A tryptophan sits on a helix of the target, close to several acidic residues and a short strand. The target is a toxin from Sphingomonadales, or possibly one domain of it, and the binder is a nanobody. All structures and binding effects described here come from computation, and none has been measured in a laboratory.

Target sequence: MSGYELSPAAERDLEDIWDYTFETWSREQANSYIGDLIAMFGRIADSPLLGVDVSYLRDGYRKQRCGAHLIFYKIAATHVAIIRILHARRDVEAVL

Starting nanobody: QVQLVETGGGLVQAGGSLRLSCAASGNGFIFYIFGWFRQAPGKQRELVAAISVLGGTNYADSVKGRFTISRDNTKGSVYLQMNSLKPEDTAVYYCAARRLSRLGEDFAYWGRGTQVTVSS

A model of the two together, with the target as the first chain:
Amino acid sequence: MSGYELSPAAERDLEDIWDYTFETWSREQANSYIGDLIAMFGRIADSPLLGVDVSYLRDGYRKQRCGAHLIFYKIAATHVAIIRILHARRDVEAVL
Amino acid sequence: QVQLVETGGGLVQAGGSLRLSCAASGNGFIFYIFGWFRQAPGKQRELVAAISVLGGTNYADSVKGRFTISRDNTKGSVYLQMNSLKPEDTAVYYCAARRLSRLGEDFAYWGRGTQVTVSS
Repeated sequence: MSGYELSPAAERDLEDIWDYTFETWSREQANSYIGDLIAMFGRIADSPLLGVDVSYLRDGYRKQRCGAHLIFYKIAATHVAIIRILHARRDVEAVL
Repeated sequence: QVQLVETGGGLVQAGGSLRLSCAASGNGFIFYIFGWFRQAPGKQRELVAAISVLGGTNYADSVKGRFTISRDNTKGSVYLQMNSLKPEDTAVYYCAARRLSRLGEDFAYWGRGTQVTVSS
């Protein structure tokens, strides 16, 4: 497995995270933090079992922490699907 | 979905400079990878420069050192600064975008293009 793609919801999550980080700190910090998230997408694609199995929340879901966020994903036949990127302190059952 | 509109083309003498702008409208600017392509009459469209989500850049050998791609994530714009222009740079220049992924997807969103003509 060496590829990934983002769901429409994950794309919106990523944009919201950039906007928040930019408004709160700086463009440099927003770019750096988004870079960390994108690098983790690559790591997940290279090693899809890296994240913790959370099928009890949604069948087939796994999660991986990156900074203050949890990356939720599924393993598809030829790639990893990044489904959501949610703040770690959020009630994820309510928003998944 | 992103819509792309190029501006800044025109006629310029060899050795001159132009700056192309690409206004991107629609949600999610920061999750697109952008490229500038060009197509001269009778030739295949070629990638000139690309810029990743984080600002990493890549250039065709024919333009290295003369062209600079940049992006402004706040304004939602992509630029191509073209210096030391040569007649062989004459082409229609297209702004293009593709979604962030590692699936080898081609650029899917394209502007209408802007003409650059470099006279000797």

Residues are numbered sequentially along each chain, without an antibody numbering scheme. Every substitution is in the nanobody, and each mutant is built on and compared with the incumbent, the best design so far.

## Mutant 1

What does Ser101→Tyr do in CDR3? It is predicted to be neutral. The serine rests against the target's Glu5, whereas the tyrosine lies against Glu11 and forms a backbone hydrogen bond with Leu6. The pose shifts, bringing binder Leu54 onto the target's Ile38 and Ala39 but costing binder Arg102 its hydrogen bonds to Ser2 and Tyr4. Gains and losses may cancel, and the starting design stays.

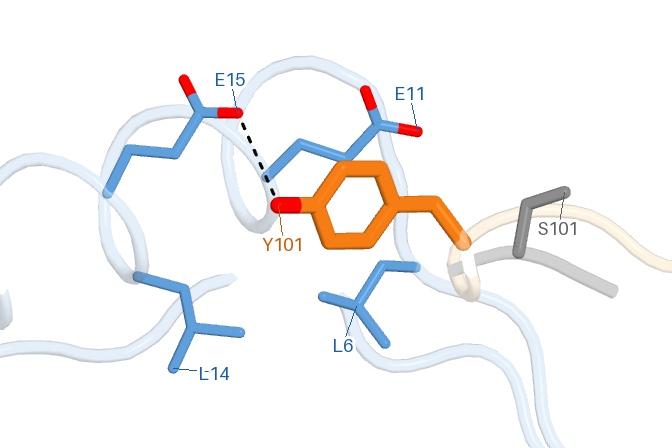
Ser101→Tyr near target Leu6, Glu11, Leu14 and Glu15, with the old binder laid onto the new pose, the old side chain gray, the new one orange and target residues blue. Here and below, any dashes link polar atoms that lie close in one sampled model; a bond that most other predictions lack is treated as absent in the text.

## Mutant 2

How does Phe31→Gln in CDR1 fare? Computed binding is essentially unchanged. The phenylalanine touches the target's hydrophobic Leu14, while the polar glutamine settles against Glu11. The ring seems dispensable in this design, but the substitution is not adopted.

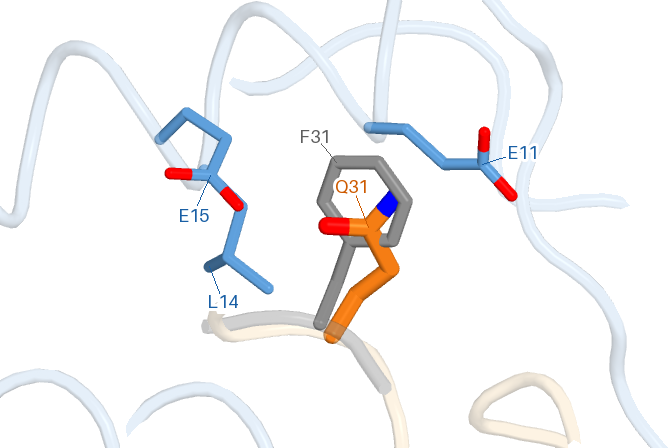
Phe31→Gln beside target Glu11, Leu14 and Glu15.

## Mutant 3

What follows from Leu100→Glu in CDR3? Predicted affinity holds about level. Leucine packs against the target's Leu6 and Ile38, whereas glutamate only grazes Tyr4 and Ile38, as might be expected of a charge near a hydrophobic surface. The pose changes, however: binder Leu54 reaches the target's Ala39, and binder Arg99 trades its salt bridge with Glu11 for one with Glu15. Such rearrangements may offset the lost packing. Leu100 remains.

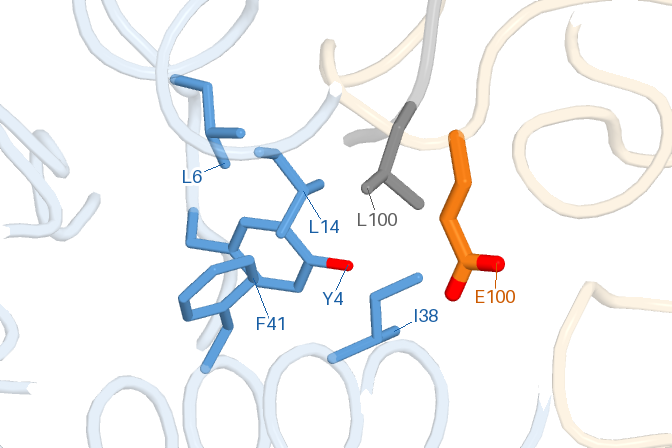
Leu100→Glu with target Tyr4, Leu6, Leu14, Ile38 and Phe41.

## Mutant 4

What is the effect of Val53→Thr in CDR2? It is predicted to stabilize the complex. Threonine has valine's shape, with a hydroxyl replacing a methyl, and both touch the target's Ile38, so the local contact does not explain the gain. The accompanying shift in pose might: binder Ile30 moves from the target's Trp18 to Ile34, and binder Leu54 meets Ile38 and Ala39, although some CDR3 contacts lapse. This mutant becomes the incumbent.

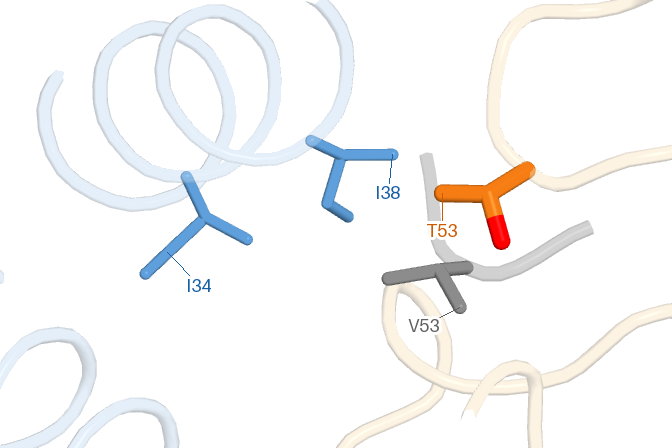
Val53→Thr next to target Ile34 and Ile38.

## Mutant 5

Does Leu100→Ile change anything? The substitution is predicted to be neutral. In the current pose leucine touches the target's Tyr4 and Ile38, and isoleucine keeps only Ile38. Rearranging a hydrophobic side chain of the same size apparently matters little, and the incumbent stands.

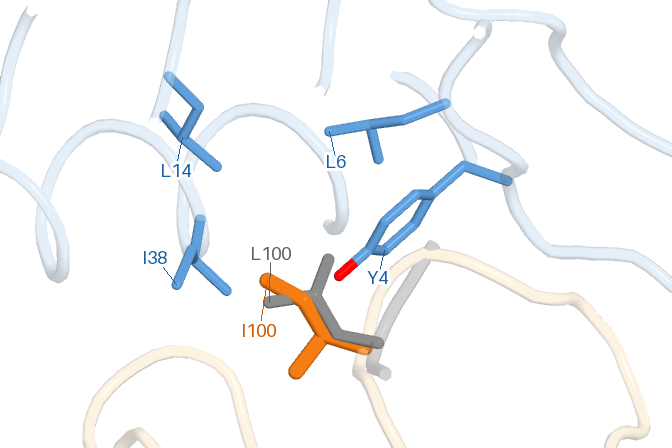
Leu100→Ile among target Tyr4, Leu6, Leu14 and Ile38.

## Mutant 6

What happens with Gly28→Tyr in CDR1? Predicted affinity rises sharply. Glycine, lacking a side chain, has no lasting contact in this pose. Tyrosine lies against the target's Glu15, Trp18 and Asp19 and hydrogen-bonds to Asp19. Covering this stretch of helix with a broad ring probably far outweighs binder Phe31 losing touch with Trp18. Tyr28 is carried forward.

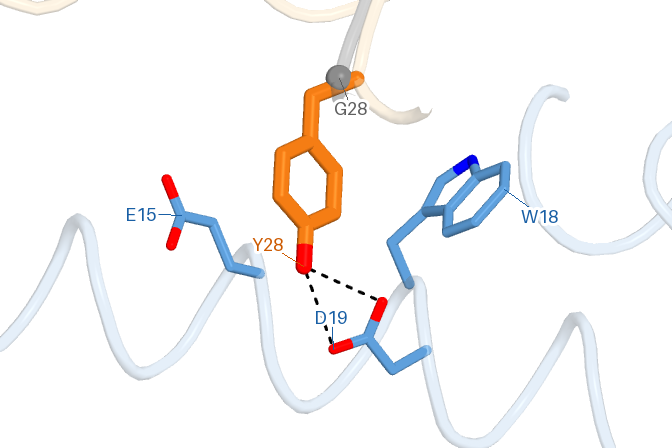
Gly28→Tyr at target Glu15, Trp18 and Asp19.

## Mutant 7

How does Phe31→Ile/Leu103→His, spanning CDR1 and CDR3, compare? The pair is predicted to impair binding. Phe31 packs against the target's Leu14, Glu15 and Ile34, which isoleucine only brushes. Leu103 lies along the target's Gly3, Tyr4, Glu5 and His79, whereas the more polar histidine makes just glancing contact in that region. Binder Ser101 also loses its backbone hydrogen bond to the target's Leu6. Either substitution could be responsible, and neither is kept.

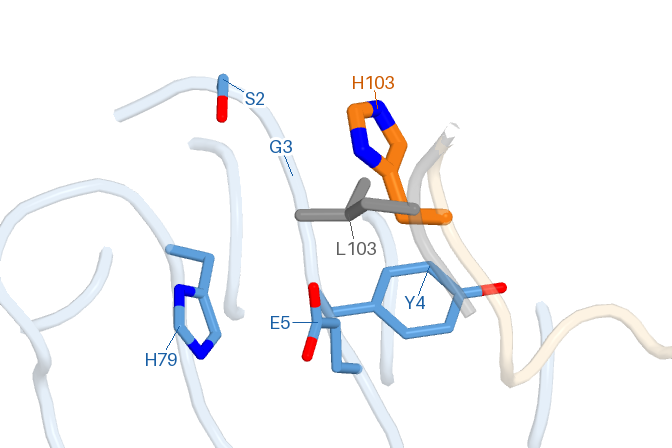
Leu103→His near target Ser2, Gly3, Tyr4, Glu5 and His79.

## Mutant 8

What does Leu54→Thr do in CDR2? Computed binding goes down. Leucine spans the target's Gly35, Ile38 and Ala39, while the shorter, more polar threonine reaches only Ile38. Small residues such as glycine and alanine leave a shallow hollow on a helix, which leucine probably fills better. Leu54 stays.

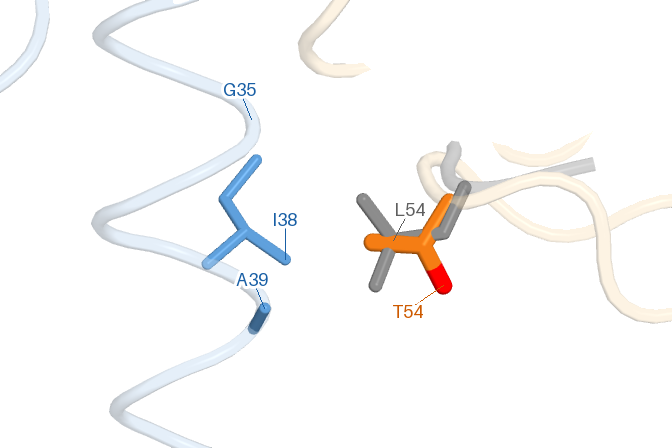
Leu54→Thr facing target Gly35, Ile38 and Ala39.

## Mutant 9

What comes of Tyr28→Asn/Leu103→Thr? It is predicted to destabilize the complex severely. Asparagine barely reaches the target's Glu15 and Trp18 and loses the hydrogen bond to Asp19. Threonine gains a hydrogen bond to the backbone of the target's Tyr4 but gives up leucine's packing along the strand and against His79. Binder Phe31 returns to Trp18, evidently without making up the difference. Both smaller side chains cover less surface, so the cost cannot be assigned to either, and both are discarded.

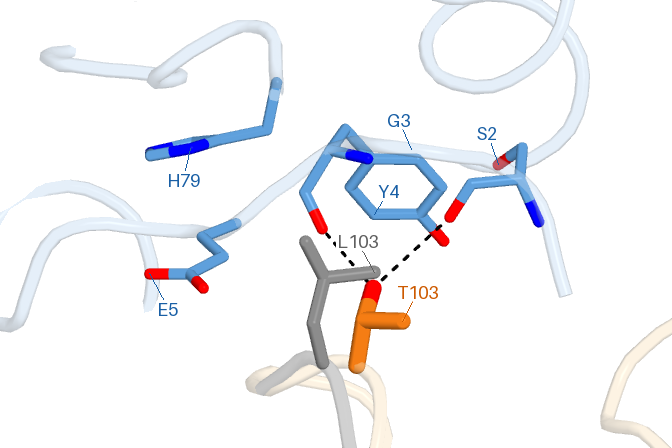
Leu103→Thr beside target Ser2, Gly3, Tyr4, Glu5 and His79.

## Mutant 10

How does Leu54→Gly/Arg102→His fare? Predicted affinity falls steeply. Glycine abandons the target's Gly35, Ile38 and Ala39. Arg102, in CDR3, by now forms a salt bridge with the target's Glu11, which the shorter, mostly uncharged histidine hardly touches. Binder Phe31 again picks up Trp18. The loss at position 54 fits the earlier threonine result, but the salt bridge's share is unknown. The incumbent is retained.

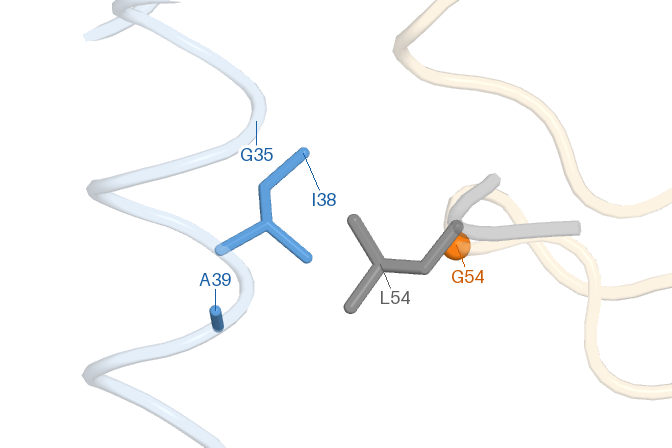
Leu54→Gly opposite target Gly35, Ile38 and Ala39.

## Mutant 11

What is the result of Ser101→Gly? It is predicted to be beneficial. Serine touches the target's Leu6 and Glu11 and hydrogen-bonds to Glu11, while glycine keeps only the backbone hydrogen bond with Leu6 that serine also makes. Elsewhere, binder Phe31 regains the target's Trp18. The local contacts do not account for the improvement, though glycine's flexibility may let the loop sit more comfortably against the strand. Gly101 joins the incumbent.

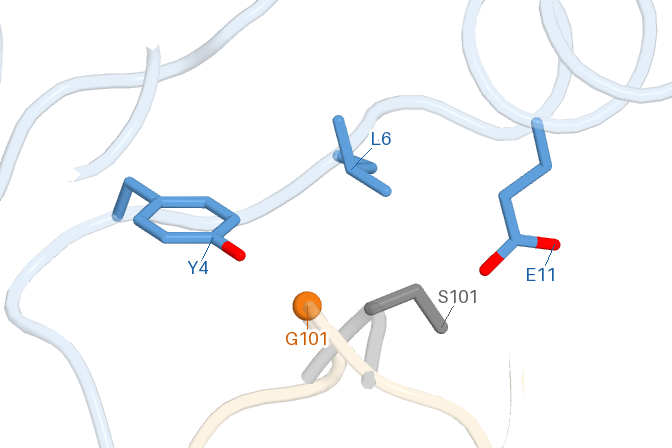
Ser101→Gly alongside target Tyr4, Leu6 and Glu11.

## Mutant 12

What happens when Tyr28→Gly restores the original residue? The reversal is predicted to be deleterious. Packing against the target's Glu15, Trp18 and Asp19 disappears, along with the hydrogen bond to Asp19, and nothing replaces them. As a lone substitution, this supports the value of the tyrosine side chain, which is kept.

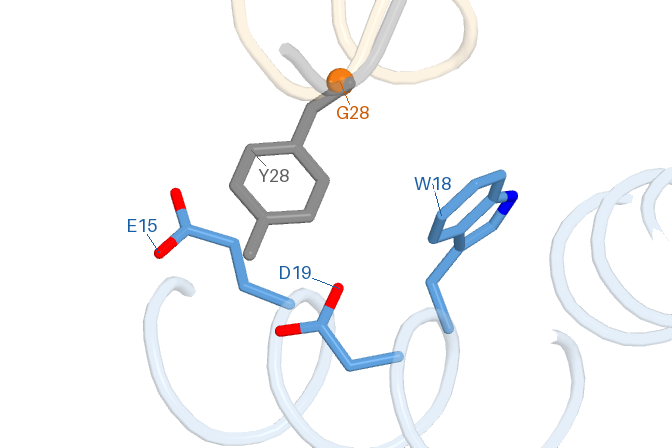
Tyr28→Gly by target Glu15, Trp18 and Asp19.

## Mutant 13

What does Phe31→Leu/Leu100→Phe achieve? Computed binding goes up. At position 31, leucine lets go of the target's Trp18 and only skims Leu14, Glu15, Ile34 and Ile38. At position 100, phenylalanine keeps leucine's contacts with the target's Tyr4 and Ile38 and extends to Leu6, Leu14 and Phe41. Fuller occupation of this hydrophobic pocket between strand and helices is a plausible cause, but neither substitution is tested alone. Both are carried forward.

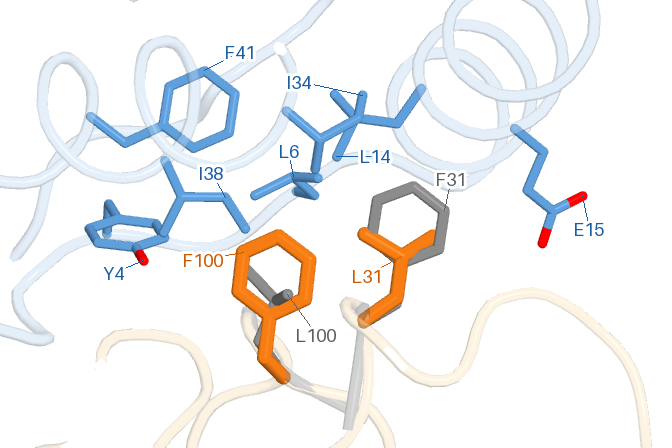
Phe31→Leu/Leu100→Phe with target Tyr4, Leu6, Leu14, Glu15, Ile34, Ile38 and Phe41.

## Mutant 14

How does Tyr28→His/Phe100→Tyr compare? The combination is predicted to destabilize the complex. Histidine retains packing on the target's Glu15 and Trp18 and the hydrogen bond to Asp19, but no longer packs against Asp19. Tyr100 adds a hydrogen bond to the target's Tyr4 and loses Leu14, while binder Leu31 gains Glu15. The smaller ring at 28, a hydroxyl in the hydrophobic pocket, or both could be at fault. The incumbent stands.

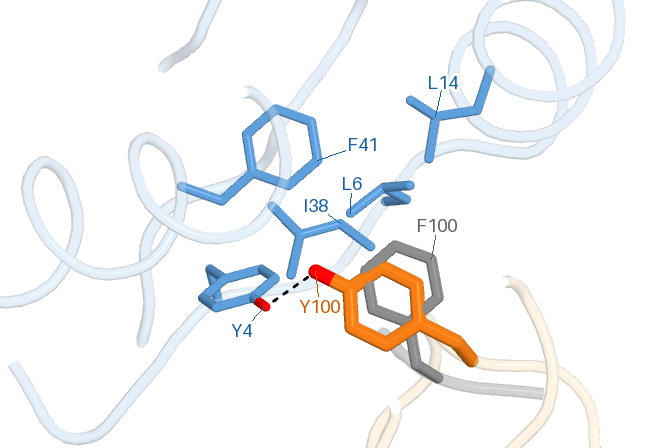
Phe100→Tyr amid target Tyr4, Leu6, Leu14, Ile38 and Phe41.

## Mutant 15

What does Arg99→Asp do in CDR3? It is predicted to impair binding greatly. Arginine forms a salt bridge with the target's Glu15, whereas aspartate finds no stable partner. Reversing the charge removes that attraction and probably adds repulsion from Glu15 and nearby Glu11. Arg99 is retained.

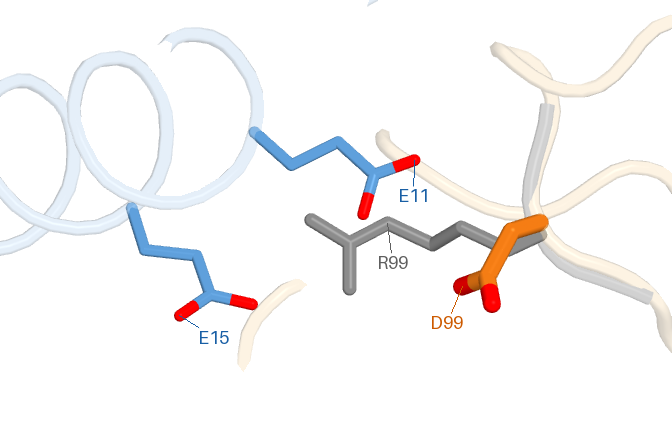
Arg99→Asp near target Glu11 and Glu15.

## Mutant 16

What is the effect of Arg102→Lys? Predicted affinity scarcely moves. Lysine preserves the salt bridge with the target's Glu11, and binder Leu103 gains a backbone hydrogen bond to Glu5. Either long, positively charged side chain appears to serve, and arginine stays.

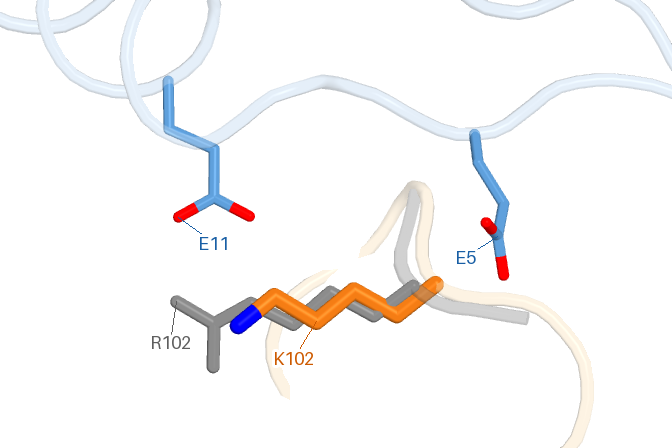
Arg102→Lys with target Glu5 and Glu11.

## Mutant 17

Does Tyr28→Trp make a difference? Computed binding stays about the same. Tryptophan covers the target's Glu15, Trp18 and Asp19 as tyrosine does, keeps a hydrogen bond to Asp19 and adds one to the backbone of Glu15. The bigger ring and extra bond bring no evident benefit, so the incumbent is unchanged.

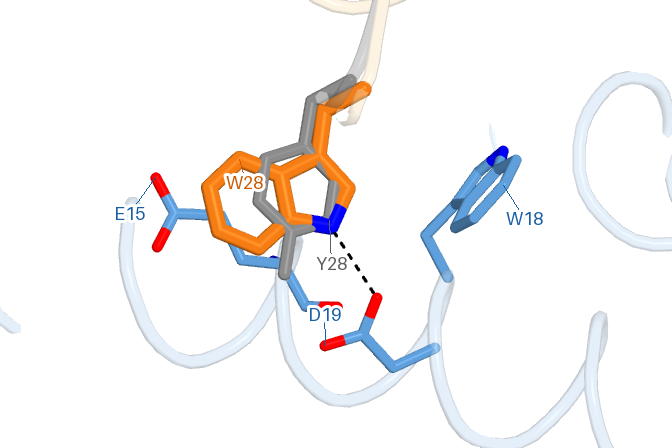
Tyr28→Trp against target Glu15, Trp18 and Asp19.

## Mutant 18

What follows from Tyr28→Phe? It is predicted to be neutral. Phenylalanine packs against the target's Glu15, Trp18 and Asp19 but has no hydroxyl to bond with Asp19. This suggests that the ring's packing supplies most of tyrosine's contribution. Tyr28 remains.

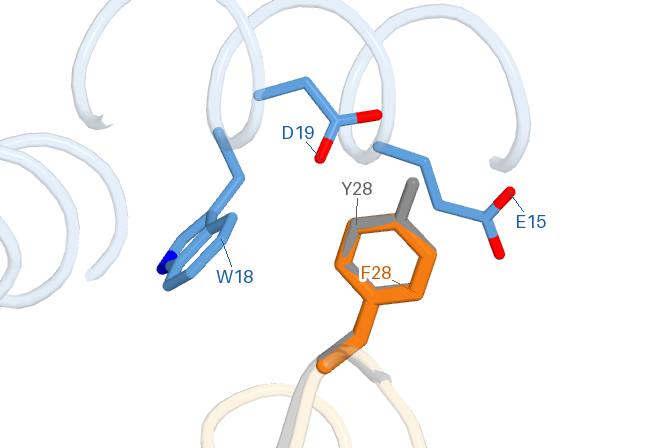
Tyr28→Phe over target Glu15, Trp18 and Asp19.

## The overall best

The best design is mutant 13, which carries Gly28→Tyr/Phe31→Leu/Val53→Thr/Leu100→Phe/Ser101→Gly. Its predicted binding is far stronger than the starting nanobody's, and its interface is modelled with confidence.

Final nanobody: QVQLVETGGGLVQAGGSLRLSCAASGNYFILYIFGWFRQAPGKQRELVAAISTLGGTNYADSVKGRFTISRDNTKGSVYLQMNSLKPEDTAVYYCAARRFGRLGEDFAYWGRGTQVTVSS

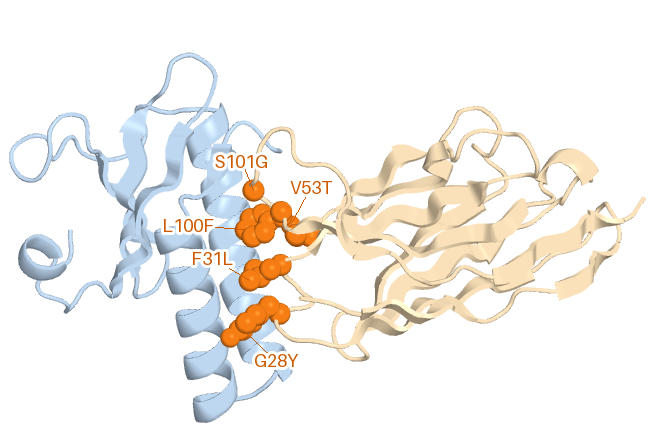
The whole final complex, with the target pale blue, the binder pale orange and the side chains that differ from the start shown as orange spheres.

## What this target wants

The predictions favor a large aromatic residue at binder position 28, covering the target's Glu15, Trp18 and Asp19. Tyrosine, tryptophan and phenylalanine serve about equally.

They also favor hydrophobic packing around the target's Ile38. Binder Leu54 covers the neighboring Gly35 and Ala39, and Thr53 is preferred to valine, possibly through its effect on the pose. Phe100 fills the pocket lined by the target's Tyr4, Leu6, Leu14, Ile38 and Phe41, although its benefit is seen only together with binder Leu31.

Along CDR3, the favored pattern is Arg99 opposite the target's Glu15, Gly101 pairing its backbone with Leu6, and arginine or lysine at 102 opposite Glu11. Binder Leu103 lies against the target's Tyr4, Glu5 and His79; its polar replacements fare worse, but only ever appear in double mutants.

The clearest things to avoid, by these predictions, are a negative charge at binder position 99, glycine at 28 and a small side chain at 54. An added hydrogen bond is no assurance of better predicted binding, especially when it comes at the expense of packing.